# Shaping a minibinder against an ABM domain-containing protein

An aspartate on one of the target's helices sits in the middle of this binding site, offering a negative charge amid arginines and leucines. The target is an ABM domain-containing protein from Alphaproteobacteria, and the binder is a helical minibinder of 78 residues. All structures here are predicted, and each verdict on binding is computed from them rather than measured.

Target sequence: MTAGREKAQRRGTERLGAAAFAITVAFELLEGAFPEFHRLVTENAALSVELEPDCLRFDVLTPADAAASSHVFLYEIYRDRAAFDLHLASDHFRQFDQRSRDLVISKTVVAYRVEENAKVREAT

Starting binder sequence: NLNETSDEEKYERRQKQVERKAKELKKFIKEGEISPESRKKAKKLYKRLKRLIKKAEKSPAAIPEIISIMVQIRETLL

Computed backbone of the complex, before any changes:
């Protein structure tokens, strides 16, 4: 009865995912800093997903109006608060934070509990 | 006109922010626990940074190099 075991594993993962911990980060950058900042934050985003099993999502967003490229928004999902604390202690985050420090005029970090998600249509 | 900032106000704000960042870097270079070799390199980069910031008072053309040098200074201290 392999189907029953797969359902149980999926339910366990879904319960943990439903308690996920979301982080938003709003950056304001020095004028002209976007190309270099984008390089740094993209590297941090890729390493976070690759090296942190409990970093479930790391999106880098910019305003749809290109005229406001001095603003960057991050949407990050971690399994829980402890997973976010491990991210903050990671070498890749610390290097990002150091290298980008002087490019950032302001940084606003907000934490959220993920309460519910609408179902997303599958692309496959 | 609540959502617009004049080009002159944006330019002045950018200049103040860059100068504040440079002041913070100078303090970090002076007070940081770093090797004499790294401090010497950072001081050379800082002198160039100061010249470019003054140039940027009149033109944004120096901004990309200012950005690069600020990152390079932080990298000498990693």
């Amino acid at each position: 009865m392999t189907a029953g075991r797969e359902k149980a594993q999926r339910r366990g993962t879904e319960r943990l995912g439903a308690a996920a911990f979301a982080i938003t980060v709003a950056f304001e950058l020095l004028e002209g800093a976007f190309p270099e900042f984008h390089r740094l934050v993209t590297e941090n985003a890729a390493l976070s997903v690759e090296l942190e099993p409990d970093c479930l999502r790391f999106d880098v967003l910019t305003p749809a109006d290109a005229a406001a490229s001095s603003h960057v928004f991050l949407y990050e999902i971690y399994r829980d608060r402890a997973a976010f604390d491990l991210h903050l202690a990671s070498d890749h985050f610390r290097q990002f934070d150091q290298r980008s420090r002087d490019l950032v005029i302001s940084k606003t970090v907000v934490a959220y509990r993920v309460e519910e998600n609408a179902k997303v249509r599958e692309a496959t | 006109n609540l959502n617009e900032t004049s080009d002159e106000e944006k330019y002045e704000r950018r200049q103040k922010q860059v100068e504040r960042k440079a002041k913070e870097l100078k303090k970090f270079i002076k007070e940081g626990e770093i090797s004499p070799e790294s401090r010497k390199k950072a001081k050379k980069l800082y002198k160039r940074l100061k010249r470019l910031i003054k140039k940027a008072e009149k033109s944004p053309a120096a901004i990309p190099e200012i950005i690069s040098i600020m990152v390079q200074i932080r990298e000498t201290l990693l």

That aspartate is the target's Asp102. Its helix also carries Gln98, Arg99, Arg101 and Leu103, and leads through Val104 to Ile105 on a strand. Alongside lies a target loop bearing Leu30 and Glu31. The binder meets this surface with its first and third helices, both of which reach from the loop to Asp102.

## The target loop and the binder's second helix

The first design changes the binder's Arg14 to Phe, and predicted affinity rises sharply. From the first helix, the arginine forms a salt bridge with target Glu31. Phenylalanine gives up that bridge but rests against both Glu31 and Leu30. Binder Ile63 and Met70 also gain contact with this loop, while Ile67 and Val71 lose touch with target Leu103. Covering the loop's nonpolar surface is probably worth more here than pairing charges. Phe14 is carried forward.

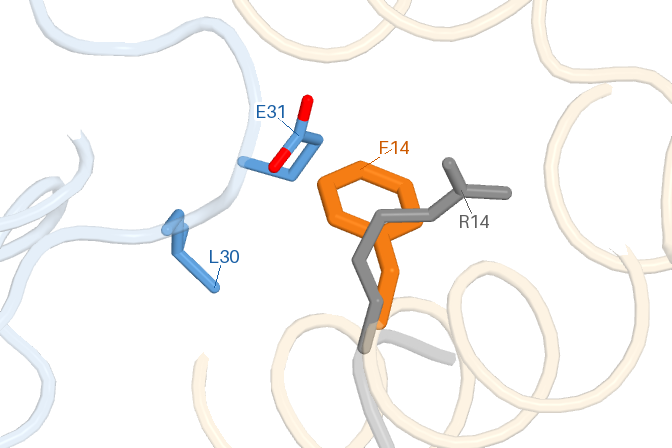
Binder Arg14 to Phe beside target Leu30 and Glu31, with the old side chain in gray, the new one in orange and target residues in blue. These views use one predicted model apiece and draw its polar contacts as dashes; a bond that most other predictions lack is treated as absent in the text.

Changing binder Ser38 to Ala leaves predicted binding about the same. This position lies on the second helix, and neither side chain makes lasting contact with the target, so the hydroxyl appears to matter little. The best design so far keeps Ser38.

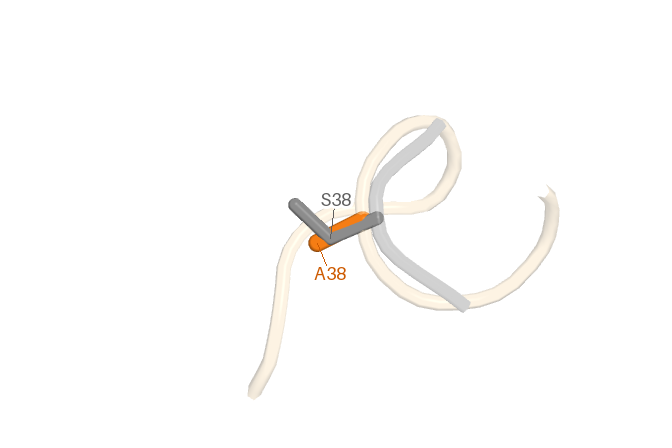
Binder Ser38 to Ala, with no target residue near enough to draw.

## Around the target's Asp102 helix

With binder Lys21 changed to Asn, the modelled interaction gets much weaker. The lysine extends from the first helix, lies against target Asp102 and hydrogen bonds to the backbone of Arg101 and Val104. Asparagine bonds only to the backbone of Asp102, and binder Met70 loses contact with target Leu30. Lysine's length and charged tip likely suit backbone carbonyls near the end of a helix better than a short, neutral amide does. Lys21 stays.

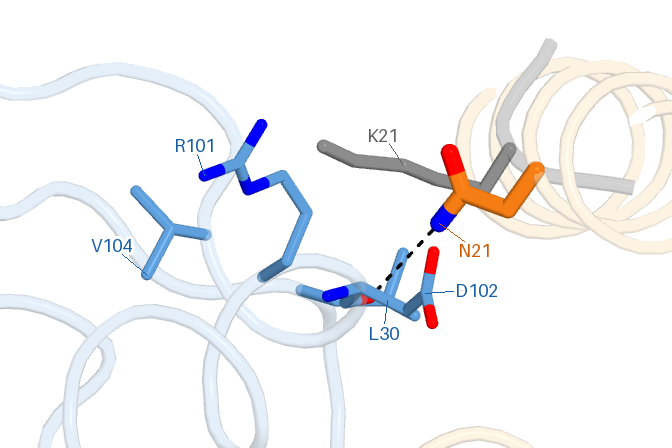
Binder Lys21 to Asn, shown with target Leu30, Arg101, Asp102 and Val104.

Predicted affinity falls steeply when binder Gln17 is changed to Tyr. Glutamine, on the first helix, leans on target Ile105. The tyrosine variant cannot be placed on the target with confidence, so its contacts are unknown. A bulky, rigid ring may simply not fit here, and the change is set aside.

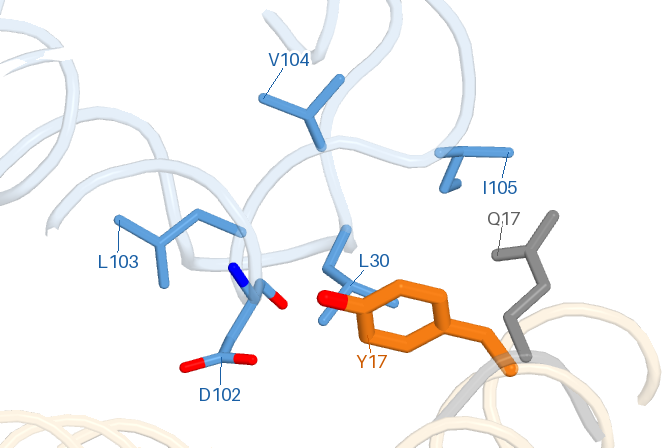
Binder Gln17 to Tyr, laid onto the earlier design's pose near target Leu30, Asp102, Leu103, Val104 and Ile105.

The next design changes binder Glu75 to Lys, and predicted binding is far weaker. Glutamate on the third helix forms a salt bridge with target Arg99, whereas lysine finds no stable partner. Reversing the charge removes an attraction and probably adds repulsion from the arginine. Glu75 is retained.

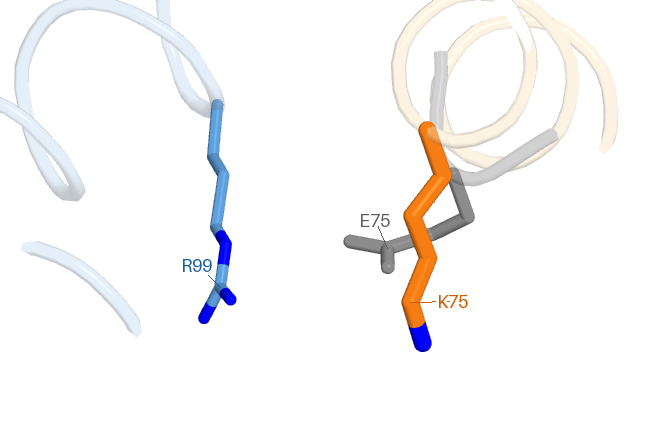
Binder Glu75 to Lys next to target Arg99.

Changing binder Phe28 to Ala makes the modelled interaction stronger. Neither residue at this first-helix position is in steady contact with the target, so the contacts do not explain the gain. Removing a large ring might let the binder's helices settle differently, but that is conjecture. Ala28 joins Phe14 in the best design so far.

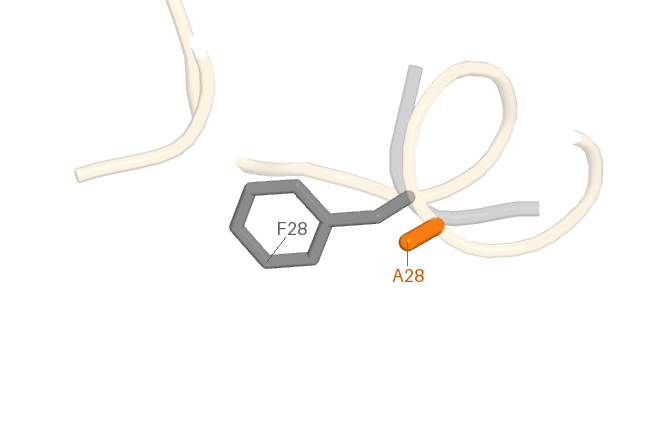
Binder Phe28 to Ala, with no target residue within drawing range.

When binder Arg74 is changed to Tyr, predicted affinity falls a long way. This third-helix arginine lies against target Arg101, despite their like charges, and forms a salt bridge with Asp102. The tyrosine variant yields no reliable bound arrangement. A neutral ring would relieve the repulsion but could not supply the bridge, which suggests that pairing with Asp102 matters more. The binder keeps Arg74.

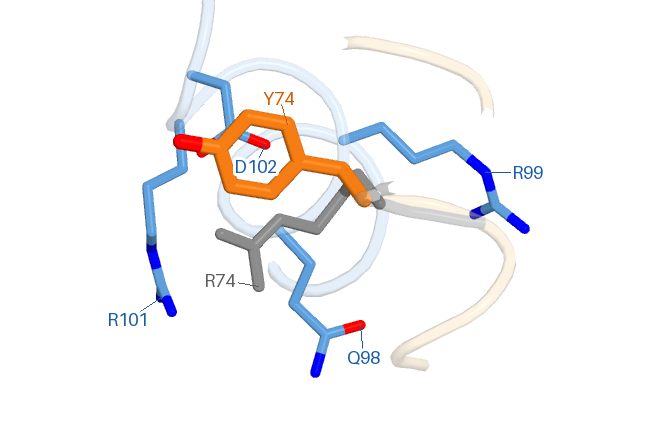
Binder Arg74 to Tyr, overlaid on the earlier design's pose with target Gln98, Arg99, Arg101 and Asp102.

## The first helix opposite target Leu30, Glu31 and Ile105

Predicted binding is stronger after changing binder Tyr11 to Arg. Tyrosine has no consistent contact with the target, but arginine reaches Glu31 and forms a salt bridge. Elsewhere, binder Ile67 regains target Glu36 and Leu103, while binder Lys21 loses its bond to the Arg101 backbone. A plausible reading is that Glu31 gets a charged partner again while Phe14 continues to cover the loop. Arg11 is carried forward.

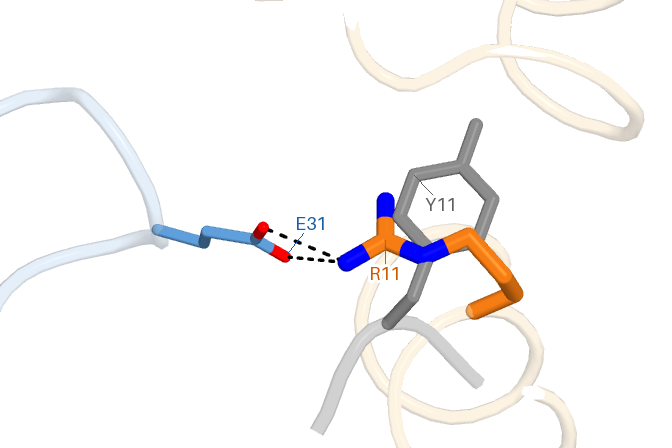
Binder Tyr11 to Arg beside target Glu31.

A design changing binder Val18 to Asn has much lower predicted affinity. Both side chains only graze target Leu30, so the direct contact says little. However, the new salt bridge from binder Arg11 to target Glu31 disappears, as does binder Lys10's contact with that glutamate. Asparagine is polar and a poor helix former, and it may unsettle this stretch of the first helix. Val18 remains.

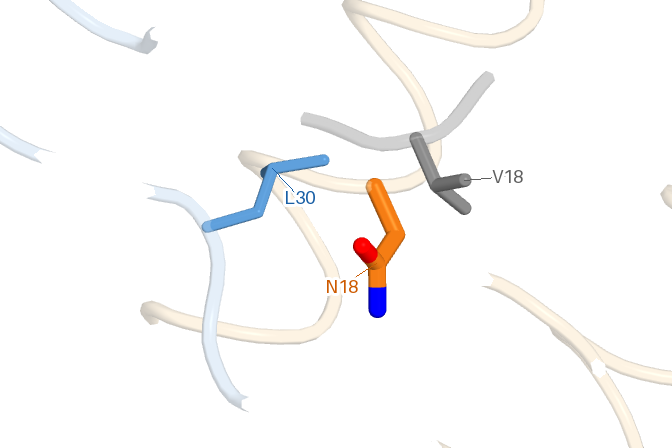
Binder Val18 to Asn near target Leu30.

The modelled interaction gets far weaker on changing binder Phe14 to Lys. The ring lies across target Leu30 and Glu31, and with lysine in its place the binder's position on the target becomes uncertain. Lysine could in principle pair with the glutamate, but its thin, flexible chain is probably a poor substitute for a broad nonpolar face. The change is dropped.

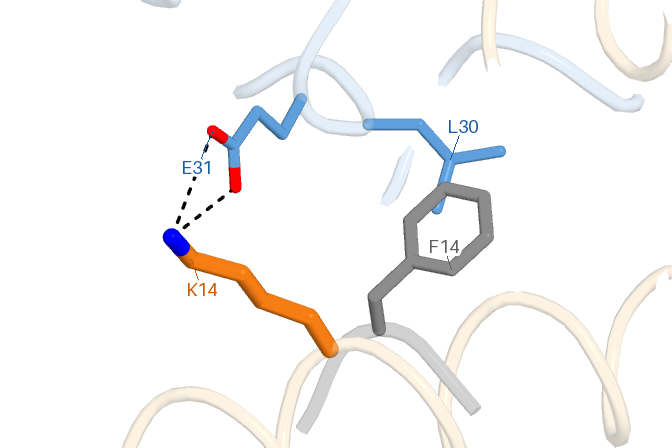
Binder Phe14 to Lys, placed on the earlier design's pose beside target Leu30 and Glu31.

Changing binder Gln17 to Ala leaves predicted affinity essentially level. Even alanine's methyl group touches target Ile105, so the glutamine's amide seems dispensable. Other contacts shift in both directions: binder Val18 and Met70 settle against target Leu30, while binder Ile67 leaves target Glu36 and Leu103. The best design so far keeps Gln17.

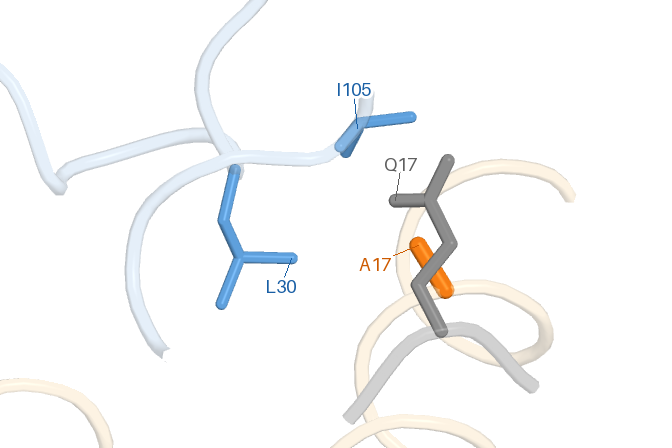
Binder Gln17 to Ala with target Leu30 and Ile105.

With binder Gln17 changed to Ile, predicted binding again holds steady. Isoleucine touches target Leu30 as well as Ile105, and binder Arg13 gains a salt bridge with target Glu28, though binder Lys10 slips off Glu31. New contacts need not add up to a better design. This position appears to accept small and medium side chains, polar or not, which fits the idea that tyrosine is too large. Gln17 stays.

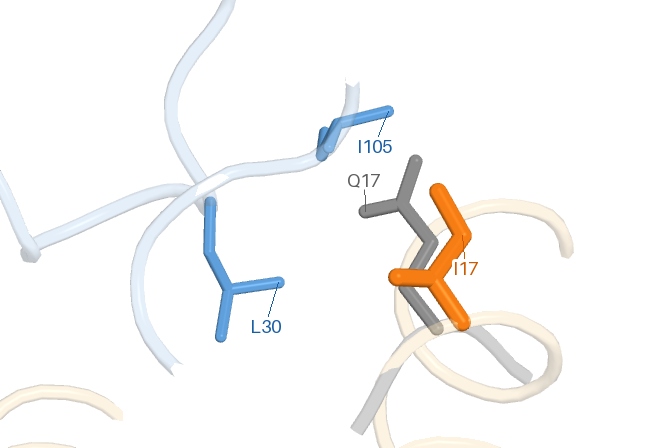
Binder Gln17 to Ile with target Leu30 and Ile105.

## Along the target helix from Gln98 to Asp102

Predicted affinity falls when binder Leu25 is changed to Asn. Leucine, on the first helix, rests against target Asp102, and asparagine replaces that contact with a hydrogen bond to the same residue. Several binder side chains gain contact with target Leu30, while binder Ile67 loses target Glu36 and Leu103. Polar groups must shed water to bond with each other, so the new bond may not repay the lost packing. Leu25 is kept.

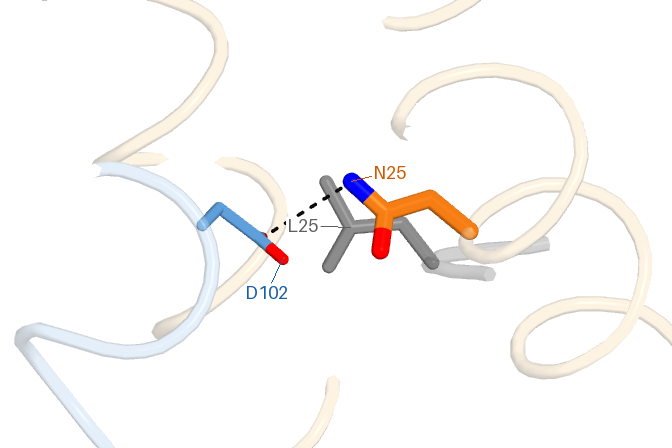
Binder Leu25 to Asn next to target Asp102.

Changing binder Leu78 to Gln makes no appreciable difference to the modelled interaction. Leucine, at the very end of the chain, lies against target Gln98 and Arg99. Glutamine preserves the contact with Gln98 and hydrogen bonds to Arg99. At this polar and probably exposed edge, the trade seems to be even. The best design so far retains Leu78.

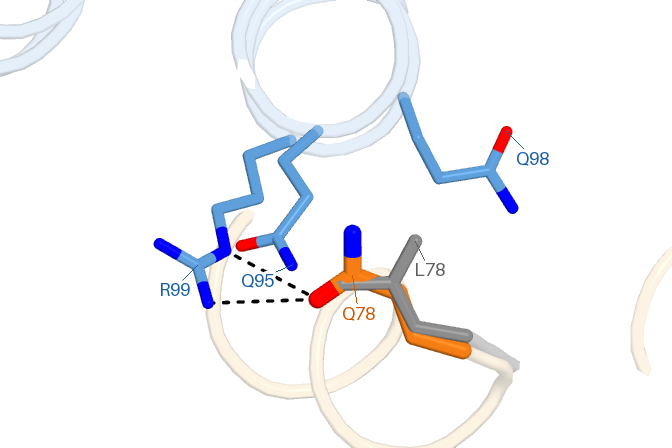
Binder Leu78 to Gln, shown with target Gln95, Gln98 and Arg99.

## From the target's Glu31 loop across to Asp102

With binder Ile63 changed to Leu, predicted binding is weaker. Both side chains reach from the third helix to touch target Glu31, but the leucine variant lacks the salt bridge between that glutamate and binder Arg11. The two residues differ only in where they branch, so isoleucine's shape may help hold Glu31 where the arginine can meet it. Ile63 stays.

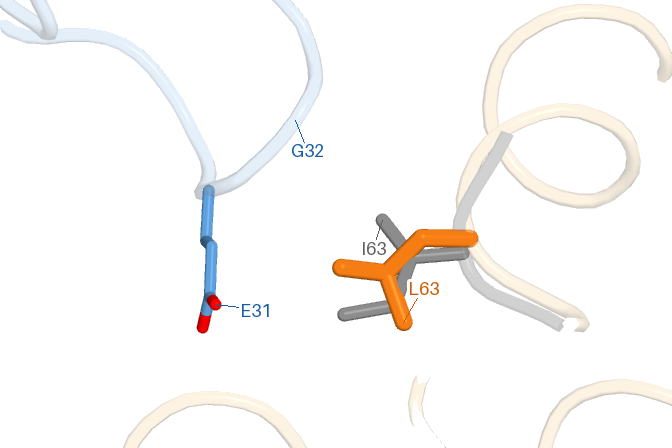
Binder Ile63 to Leu beside target Glu31 and Gly32.

Changing binder Phe14 back to Arg lowers predicted affinity greatly. Arg14 recovers its salt bridge with target Glu31 but does not cover Leu30, and binder Lys10, Arg11 and Ile63 all lose their contacts with Glu31. The arginine seems to take over a job that Arg11 already does while leaving the ring's job undone. Phe14 is retained.

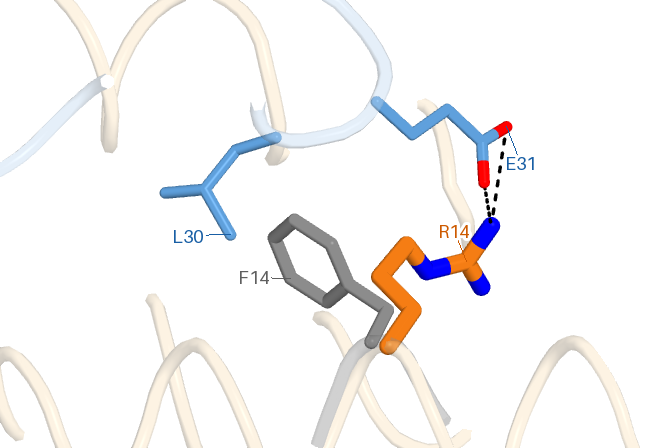
Binder Phe14 to Arg beside target Leu30 and Glu31.

When binder Met70 is changed to Asn, the modelled interaction gets much weaker. Methionine on the third helix lies against target Asp102 and, in several related designs, also reaches Leu30. No dependable placement emerges for the asparagine variant. A short polar side chain presumably cannot fill the space that flexible, nonpolar methionine occupies in the middle of the interface. Met70 remains.

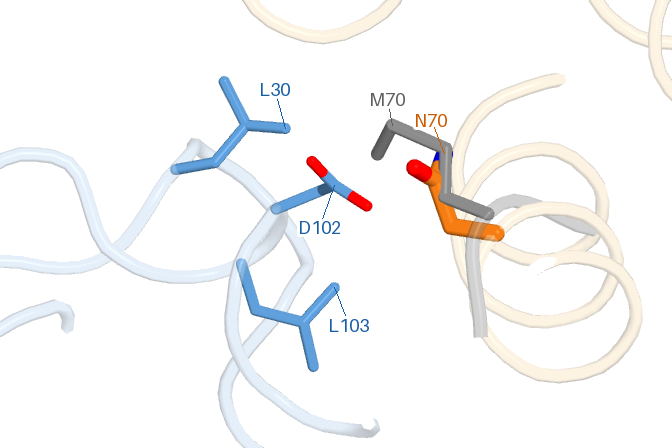
Binder Met70 to Asn, superimposed on the earlier design's pose with target Leu30, Asp102 and Leu103.

## The whole interface

The best design overall combines Arg14 to Phe, Phe28 to Ala and Tyr11 to Arg, and its predicted binding is far stronger than that of the start.

Final binder sequence: NLNETSDEEKRERFQKQVERKAKELKKAIKEGEISPESRKKAKKLYKRLKRLIKKAEKSPAAIPEIISIMVQIRETLL

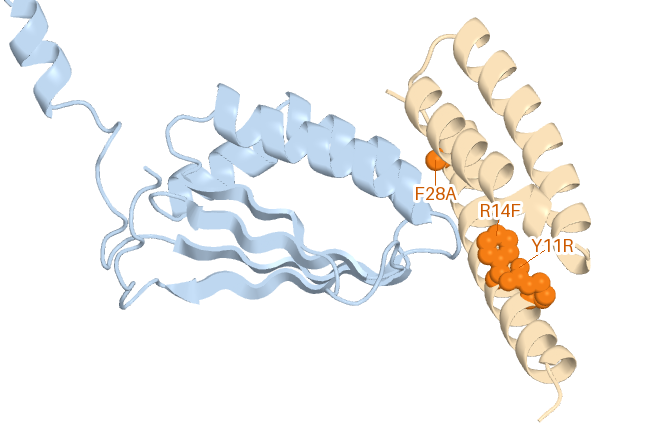
The final complex, with the target in pale blue, the binder in pale orange and the side chains that differ from the start as orange spheres.

At the target's loop, the predictions favor a division of labor: an aromatic ring at binder position 14 to cover Leu30 and Glu31, and an arginine at position 11 to pair with the glutamate. Binder Val18 and Ile63 appear to support that pairing. Binder Ile67 and Val71 add nonpolar contact with target Leu103, although no design tests them.

Around target Asp102, the predictions favor long, positively charged side chains at binder positions 21 and 74, with lysine reaching the target backbone and arginine forming the salt bridge. They also favor nonpolar Leu25 and Met70 on the binder, and an acidic residue at position 75 opposite target Arg99. Away from the contacts, alanine is preferred to phenylalanine at binder position 28, for reasons that remain unclear.

Binder positions 38 and 78 tolerate the changes tried, and position 17 accepts glutamine, alanine or isoleucine. For predicted affinity, the things to avoid in the binder are a positive charge at 14 or 75, tyrosine at 17 or 74, leucine at 63, and a short polar asparagine in place of Val18, Lys21, Leu25 or Met70.